A histidine sits in a loop of the target, a beta-hydroxyacyl-ACP dehydratase from Planctomycetota, with two phenylalanines, a proline and an arginine just after it. Nearby, a helix and a strand offer a largely hydrophobic surface. The binder is a helical minibinder of 64 residues. All structures and binding effects described here are computed, and none is measured.

Target sequence: MRFRQIDQIIDLVPGESITAKKTVTGGEDYLKDHFPRFAVMPGVLMLESLYQAASLLVRDCVDHKAGLIRFQAAKNVKFADFVQPGQTLEISVSIVKRNENVFTLKATGQKDGKTAVSGRLILEACDIGQSPDAAFCAQYMRQLTGQLKEAASE

Starting binder sequence: DLFELFVRLAIQLAILARRGKSRSKAERAFRAIERIFRSNGGDLAKAIADLRRYARENGYDLRF

Here is the predicted structure of the unmutated complex.
Amino acid sequence: MRFRQIDQIIDLVPGESITAKKTVTGGEDYLKDHFPRFAVMPGVLMLESLYQAASLLVRDCVDHKAGLIRFQAAKNVKFADFVQPGQTLEISVSIVKRNENVFTLKATGQKDGKTAVSGRLILEACDIGQSPDAAFCAQYMRQLTGQLKEAASE
Amino acid sequence: DLFELFVRLAIQLAILARRGKSRSKAERAFRAIERIFRSNGGDLAKAIADLRRYARENGYDLRF
Repeated sequence: MRFRQIDQIIDLVPGESITAKKTVTGGEDYLKDHFPRFAVMPGVLMLESLYQAASLLVRDCVDHKAGLIRFQAAKNVKFADFVQPGQTLEISVSIVKRNENVFTLKATGQKDGKTAVSGRLILEACDIGQSPDAAFCAQYMRQLTGQLKEAASE
Repeated sequence: DLFELFVRLAIQLAILARRGKSRSKAERAFRAIERIFRSNGGDLAKAIADLRRYARENGYDLRF
């Protein structure tokens, strides 16, 4: 099970794009378990936030019939800035190409209107099959998508 | 789930580097994590191997 790096879905346009947010706090799991003195969101966690937003979009595109969203590759990845506690990473992901269940997505994370992380992600929506674990994961992720949309409305 | 493993290892490395005595060594470790990911073009098995090698060469004890 994966730790959550998305707080809200601001907008989800089926088949096209998702916008989301992650606010860095002092109580984040990576800060709690390993209490570091370097109080910034590491670039790798910004990349994780892009992946999670992209995965939510891809799952929606396949009507939540995927048991797994497999990371295949990332291209043109740039780490341009960092996010400090109290700041919000604003995430935008759009589908630029789809070949069957393989998606190429443009992903950007911004802080105060300036790009902090960007790249193109290549993700594969893996079929549920007959595995009970895959079906349970897909149902869980459908519910999570709804919860993240509701968080933005409140 | 090789991407999740890479992220968890990278966070662990970042934390260990931040607890060191030198900010410049910590900054180099952060840059190395980014470089290792970019240099492998998304080949996550190779990125993980490179990350573990960097940690060994610089005295960081990864626990995965």

The binder's first helix runs from the target's Arg2, across its Val44, to the loop holding its His34 and Phe38. The second helix reaches the target's Val77 and Phe79, and the third touches its Phe71. Each mutant is built on, and compared with, the best design so far.

The first mutant, Arg18Glu with Glu34His, is a far poorer predicted binder, with no reliable pose. Binder Arg18, in the first helix, had donated a hydrogen bond to the backbone of target Phe38, while Glu34, in the second, lay against target Phe79. Glutamate cannot replace arginine as a donor, although either substitution could be responsible.

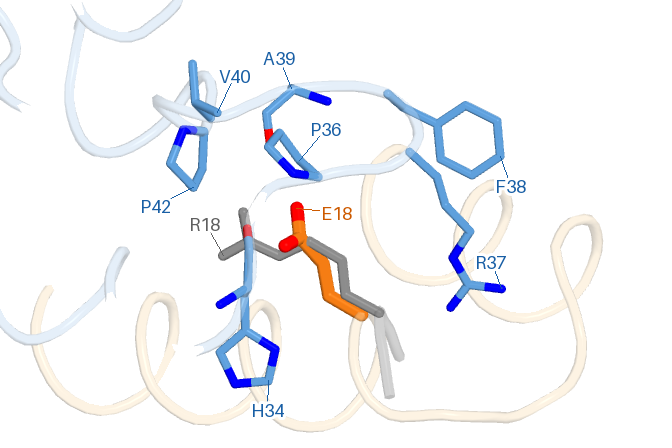
Arg18Glu near target His34, Pro36, Arg37 and Phe38, with the old side chain gray, the new one orange and target residues blue. In every panel, a dashed line is a polar contact in that particular model; the description keeps to bonds found in a majority of the models.

With Phe3Leu and Ile15Leu, predicted binding is sharply reduced and the binder's position becomes uncertain. Its Phe3 had nestled among target Leu47, Tyr51 and Phe71, and its Ile15 against target His34 and Pro36. Both replacements stay hydrophobic, which suggests that shape matters at one or both sites.

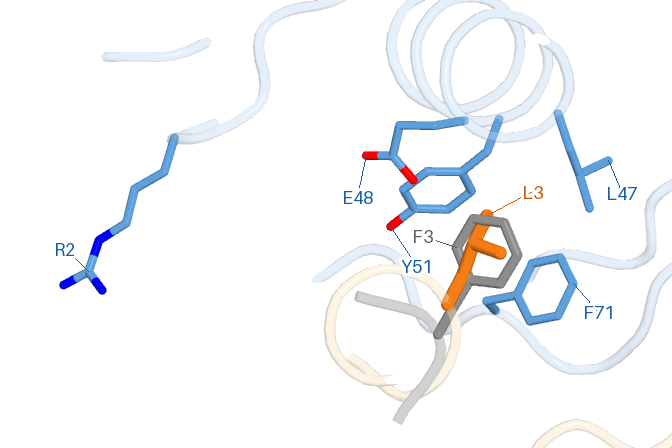
Phe3Leu beside target Leu47, Glu48, Tyr51 and Phe71.

Gly42Glu outperforms the starting design in silico and is carried forward. The glycine, in the loop after the binder's second helix, only grazed target Gln72, Ala73 and Ala74. Glutamate rests against target Lys75, plausibly helped by their opposite charges. Binder Gly41 also gains a backbone-to-backbone hydrogen bond with target Ala74, and binder Phe37 now reaches target Val77.

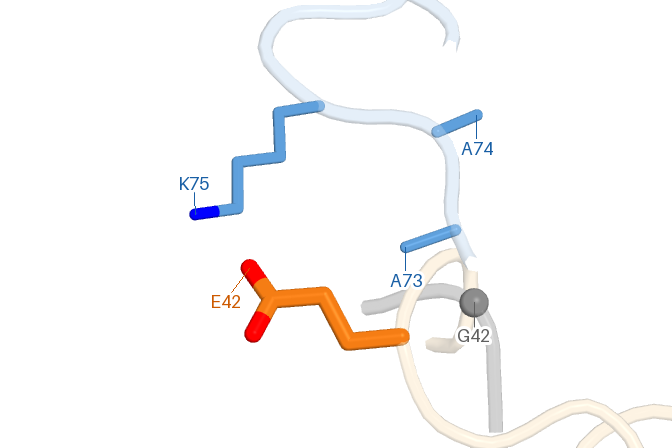
Gly42Glu beside target Ala73, Ala74 and Lys75.

The modelled interaction gets weaker with Phe3Trp. Tryptophan keeps the phenylalanine's contacts with target Leu47, Glu48, Tyr51 and Phe71, and even adds a hydrogen bond to Glu48. However, binder Val7 loses touch with target Val44, so the larger ring may be nudging the first helix out of place.

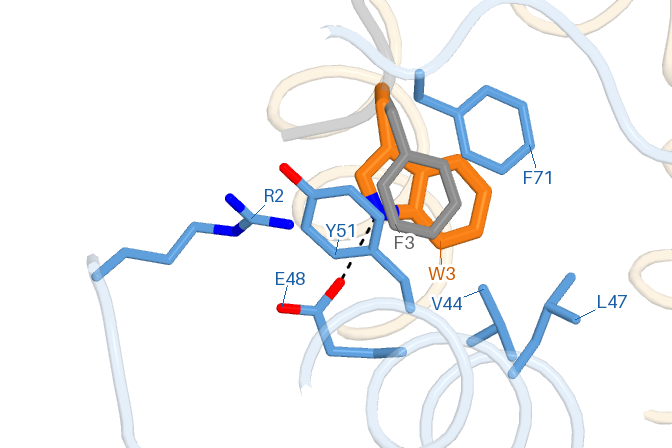
Phe3Trp among target Val44, Leu47, Glu48, Tyr51 and Phe71.

Phe30His with Glu34Asn is a better predicted binder, and both substitutions are kept. In the second helix, binder Phe30 had covered target Phe38, Val40, Pro42 and Phe82, whereas histidine only brushes Val40 and Pro42. Binder Asn34 retains target Phe79 but gives up Phe82. Meanwhile, binder Arg18 gains packing and a backbone hydrogen bond at target Arg37. That gain may help, as may removing a charge from beside aromatic rings, but the two substitutions cannot be credited separately.

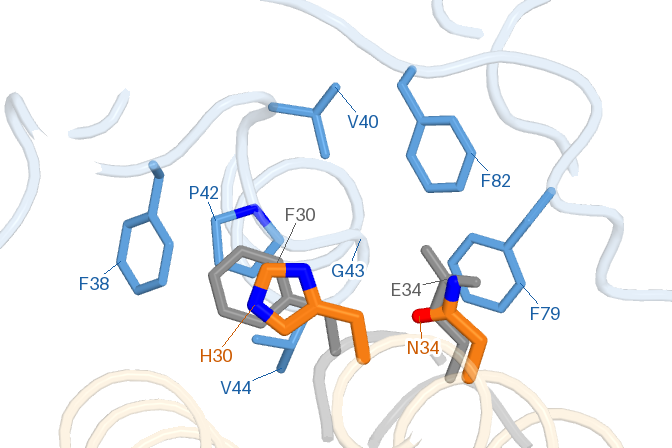
Phe30His and Glu34Asn near target Phe38, Val40, Pro42, Phe79 and Phe82.

Phe3Arg with Arg19Asp underperforms badly in silico and has no dependable placement. The first substitution brings a charge to the hydrophobic cluster of target Leu47, Tyr51 and Phe71. The second removes a long side chain that leaned on target His34 and hydrogen-bonded to it. Either could be costly.

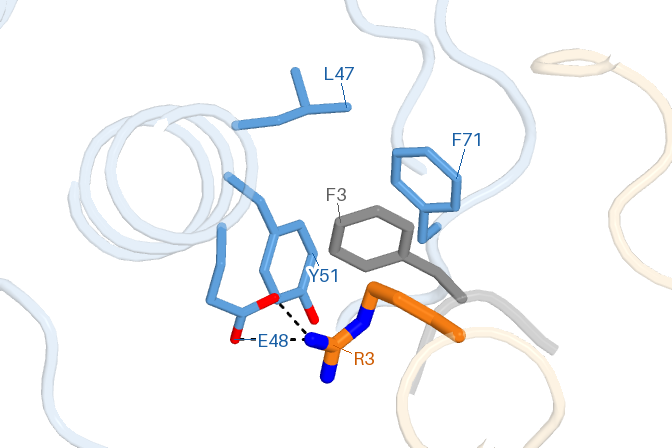
Phe3Arg beside target Leu47, Glu48, Tyr51 and Phe71.

For Ala10Asp with Ala14Trp, predicted binding is greatly reduced, and no convincing complex emerges. These alanines of the binder's first helix lay against target Val44 and Phe38, respectively. Where a methyl group already touches the target, there may be little tolerance for a carboxylate or a double ring.

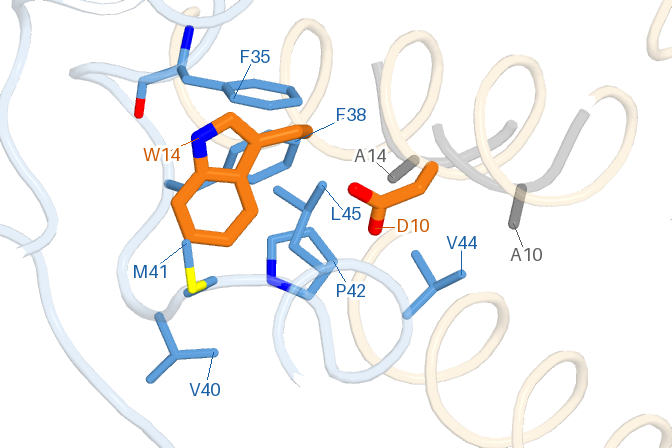
Ala14Trp and Ala10Asp laid onto the earlier design's pose, near target Phe38, Pro42, Val44 and Leu45.

Leu44Met leaves predicted binding essentially unchanged and is not adopted. From the binder's third helix, methionine meets target Phe71 as leucine did, so either flexible hydrophobic chain seems to serve. Elsewhere, binder Glu42 gains a salt bridge with target Lys75, while the first helix loses some packing.

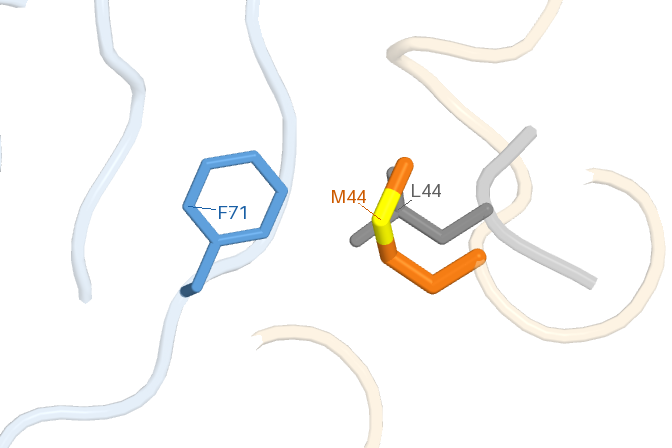
Leu44Met beside target Phe71.

Combining Glu4Arg, Arg18Pro and Glu42Asp gives a poorer predicted binder. Binder residue 4 trades its salt bridge with target Arg2 for one with target Glu48, and touches target Tyr51. Proline, which also tends to disrupt helices, loses binder Arg18's hold on target Arg37 and Phe38. The shorter Asp42 no longer reaches target Lys75. The new contacts apparently do not repay these losses.

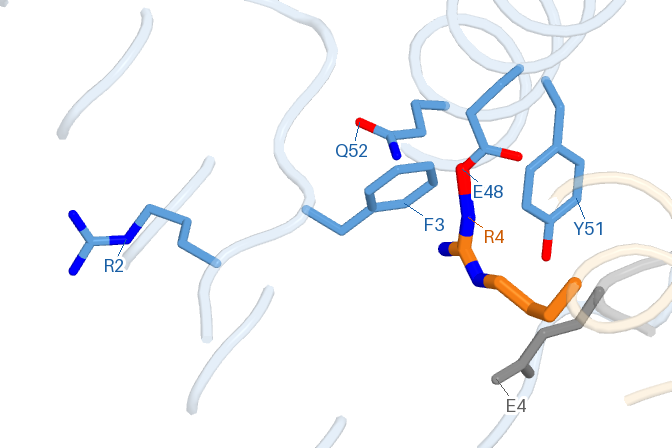
Glu4Arg near target Arg2, Glu48 and Tyr51.

Val7Ala with Ile11Leu makes the modelled interaction much weaker, leaving the pose in doubt. Binder Val7 had rested on target Val44, and binder Ile11 on target Phe3 and Leu45. Trimming the valine could leave a gap in the middle of the interface, though the leucine's share is unknown.

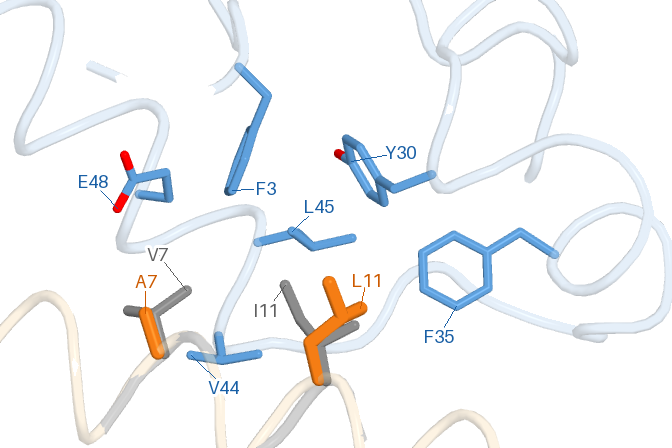
Ile11Leu and Val7Ala laid onto the earlier design's pose, near target Phe3, Val44 and Leu45.

Predicted binding is also much reduced with Arg8Asp and Asn34Val, where no clear binding arrangement appears. Binder Arg8 had no lasting target contact, while binder Asn34 touched target Phe79. The contacts explain little here. Both aspartate and valine are weak helix formers, so the binder's own structure may suffer.

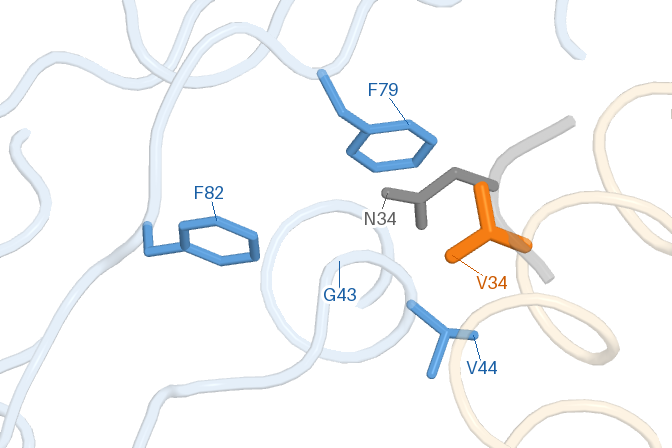
Asn34Val near target Val44, Phe79 and Phe82.

Glu4Ile is a far poorer predicted binder and cannot be placed with confidence. The binder's glutamate had lain along target Arg2 and formed a salt bridge, which isoleucine cannot do. With only one substitution, the loss belongs to this position, and the missing charge pairing is the likely cause.

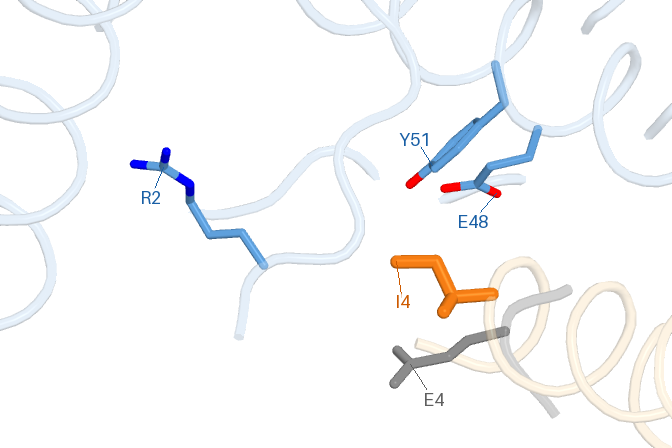
Glu4Ile near target Arg2, Glu48 and Tyr51.

With Glu4Asp, Arg18Lys and Arg19Gln, predicted binding is about the same, and the best design so far stands. Binder Asp4 preserves the salt bridge to target Arg2, supporting the idea that charge matters more than length there. Binder Lys18 exchanges target Arg37 and Phe38 for Pro36, and Gln19 leaves target His34 and merely skims Pro36. The hydrogen bonds made by the two binder arginines therefore look dispensable in this combination.

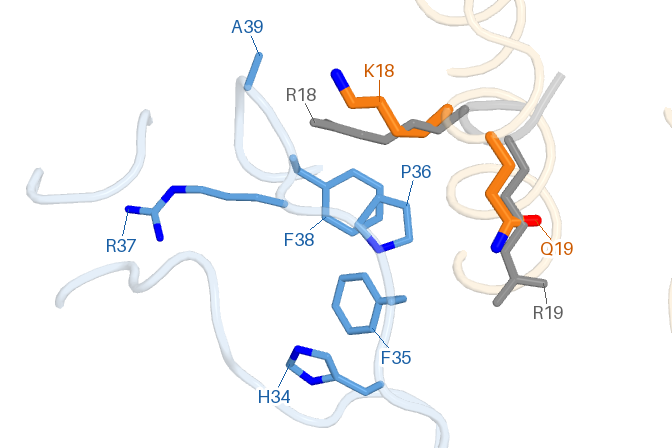
Arg18Lys and Arg19Gln along target His34, Pro36, Arg37 and Phe38.

Asp1Tyr with Glu4Trp underperforms by a wide margin in silico, without a trustworthy pose. Binder Asp1, at the start of the chain, had only glancing contact with target Tyr51, Ile69 and Phe71. Losing the acid that pairs with target Arg2 again offers an explanation, although the two added rings could also crowd this end.

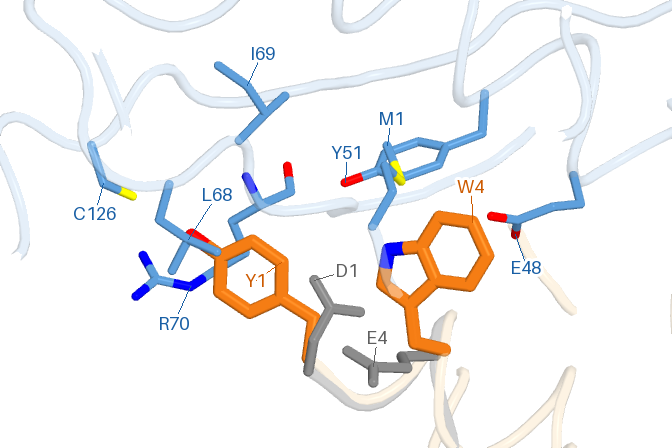
Glu4Trp and Asp1Tyr laid onto the earlier design's pose, near target Glu48, Tyr51 and Ile69.

The modelled interaction gets far weaker with Ala14Pro and His30Gln. Binder Pro14 keeps just a trace of alanine's contact with target Phe38, and binder Arg18 loses its packing on target Arg37. Glutamine, like the histidine before it, only grazes target Val40 and Pro42, now along with Phe82. New polar contacts from binder Arg8 and Arg63 do not compensate. Proline is the likelier culprit, since it breaks backbone hydrogen bonding in the middle of a helix.

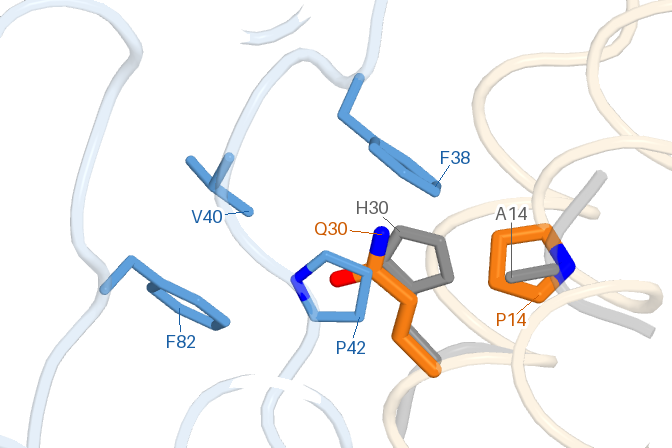
His30Gln and Ala14Pro near target Phe38, Val40, Pro42 and Phe82.

Phe6Val with Asn34Glu is a much poorer predicted binder. Binder Phe6 had reached target Val44, but the shorter valine makes no stable contact. Binder Glu34 still touches target Phe79, while binder Arg18 loses the hold on target Arg37 that it gained when Asn34 arrived. Both the lost hydrophobic cover and the restored charge may contribute.

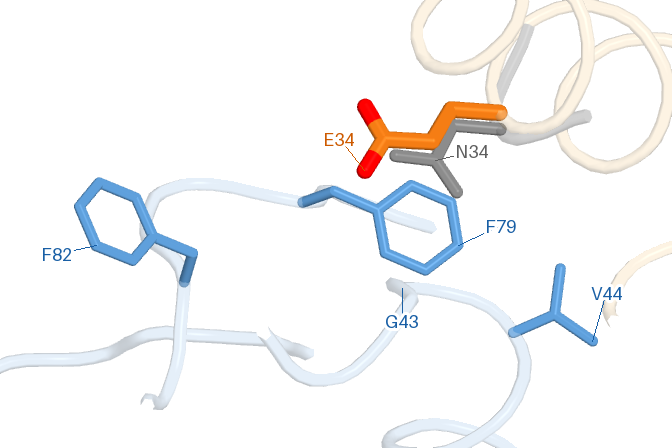
Asn34Glu near target Val44, Phe79 and Phe82.

Asn34Phe with Arg38Leu strongly reduces predicted binding, and the complex cannot be modelled reliably. The original binder residues touched target Phe79 and Val77, respectively. Hydrophobic replacements might seem suited to such partners, but these two may be too bulky or wrongly shaped for the gap.

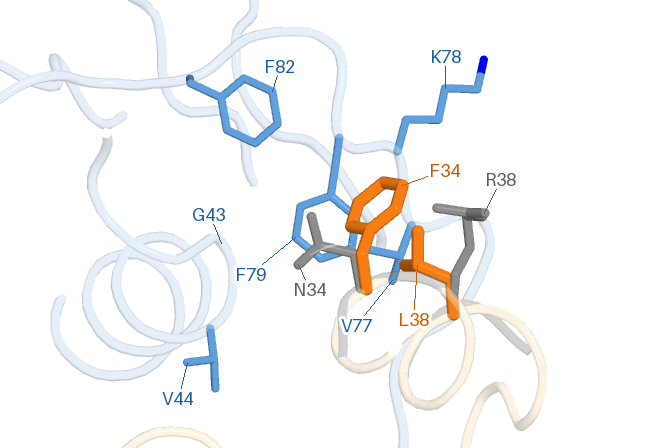
Asn34Phe and Arg38Leu laid onto the earlier design's pose, near target Val77, Phe79 and Phe82.

Predicted binding is improved by Ala26Glu with Arg38Ala, and both are carried forward. Binder Ala38 maintains the contact with target Val77, so arginine's length and charge seem unnecessary there. Binder Glu26 just reaches target Phe38 and Ala39, where alanine had no persistent contact. These small changes do not clearly explain the gain.

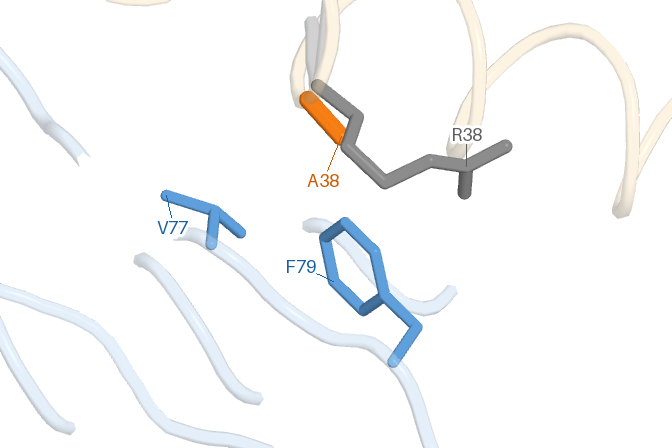
Arg38Ala beside target Val77 and Phe79.

Ile11Leu, Ala14Ile and Ile15Arg together outperform the best design so far in silico and are retained. Binder Leu11 keeps target Leu45 while moving from target Phe3 and Tyr30 to Pro42 and Val44. Binder Ile14 keeps target Pro42 but leaves Phe38. Binder Arg15 swaps isoleucine's packing on target Phe38 for a salt bridge with target Asp33. Binder Arg23 now lies against target Arg37 and Phe38, while Arg18 loses its backbone hydrogen bond. The new charge pair may help, though no substitution is isolated. Leucine is evidently acceptable at position 11 here, which casts more suspicion on Val7Ala in the earlier pairing.

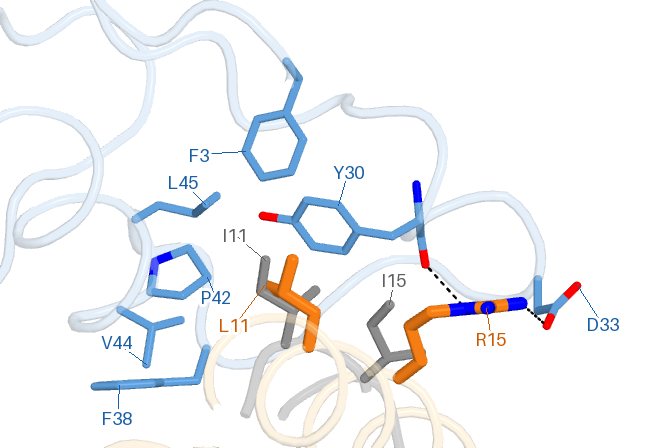
Ile11Leu and Ile15Arg near target Asp33, Phe38, Pro42, Val44 and Leu45.

This last mutant is the best overall, a far better predicted binder than the starting design, with a confidently modelled interface. It carries Ile11Leu, Ala14Ile, Ile15Arg, Ala26Glu, Phe30His, Glu34Asn, Arg38Ala and Gly42Glu.

Final binder sequence: DLFELFVRLALQLIRLARRGKSRSKEERAHRAINRIFASNGEDLAKAIADLRRYARENGYDLRF

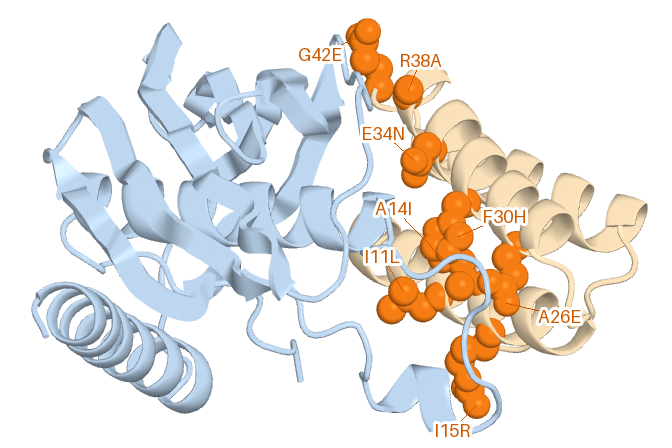
The final complex, with the target pale blue, the binder pale orange and side chains that differ from the start as orange spheres.

The predictions favor a hydrophobic center on this target. Binder Phe3 and Phe37 sit against target Leu47 and Phe71, with leucine or methionine at binder position 44 also meeting Phe71. Binder Phe6, Val7, Ala10 and Leu11 cover target Val44, and Ile14 rests on target Pro42. Facing target Val77 and Phe79, the favored design uses the compact Asn34 and Ala38.

Around that center, the predictions favor complementary charges: an acid at binder position 4 for target Arg2, glutamate at 42 for target Lys75 and, less certainly, arginine at 15 for target Asp33. In the final model, binder Arg23 and Glu26 hydrogen-bond to the backbone of the target's Arg37–Phe38 loop, while binder His30 packs against target Phe38, Val40, Pro42 and Phe82.

The clearest things to avoid are losing the acid at binder position 4 and enlarging Phe3 to tryptophan. From combined substitutions, and so more tentatively, the predictions also disfavor charges in the hydrophobic center, smaller side chains over target Val44, proline in the first helix, and large rings at binder positions 14 and 34.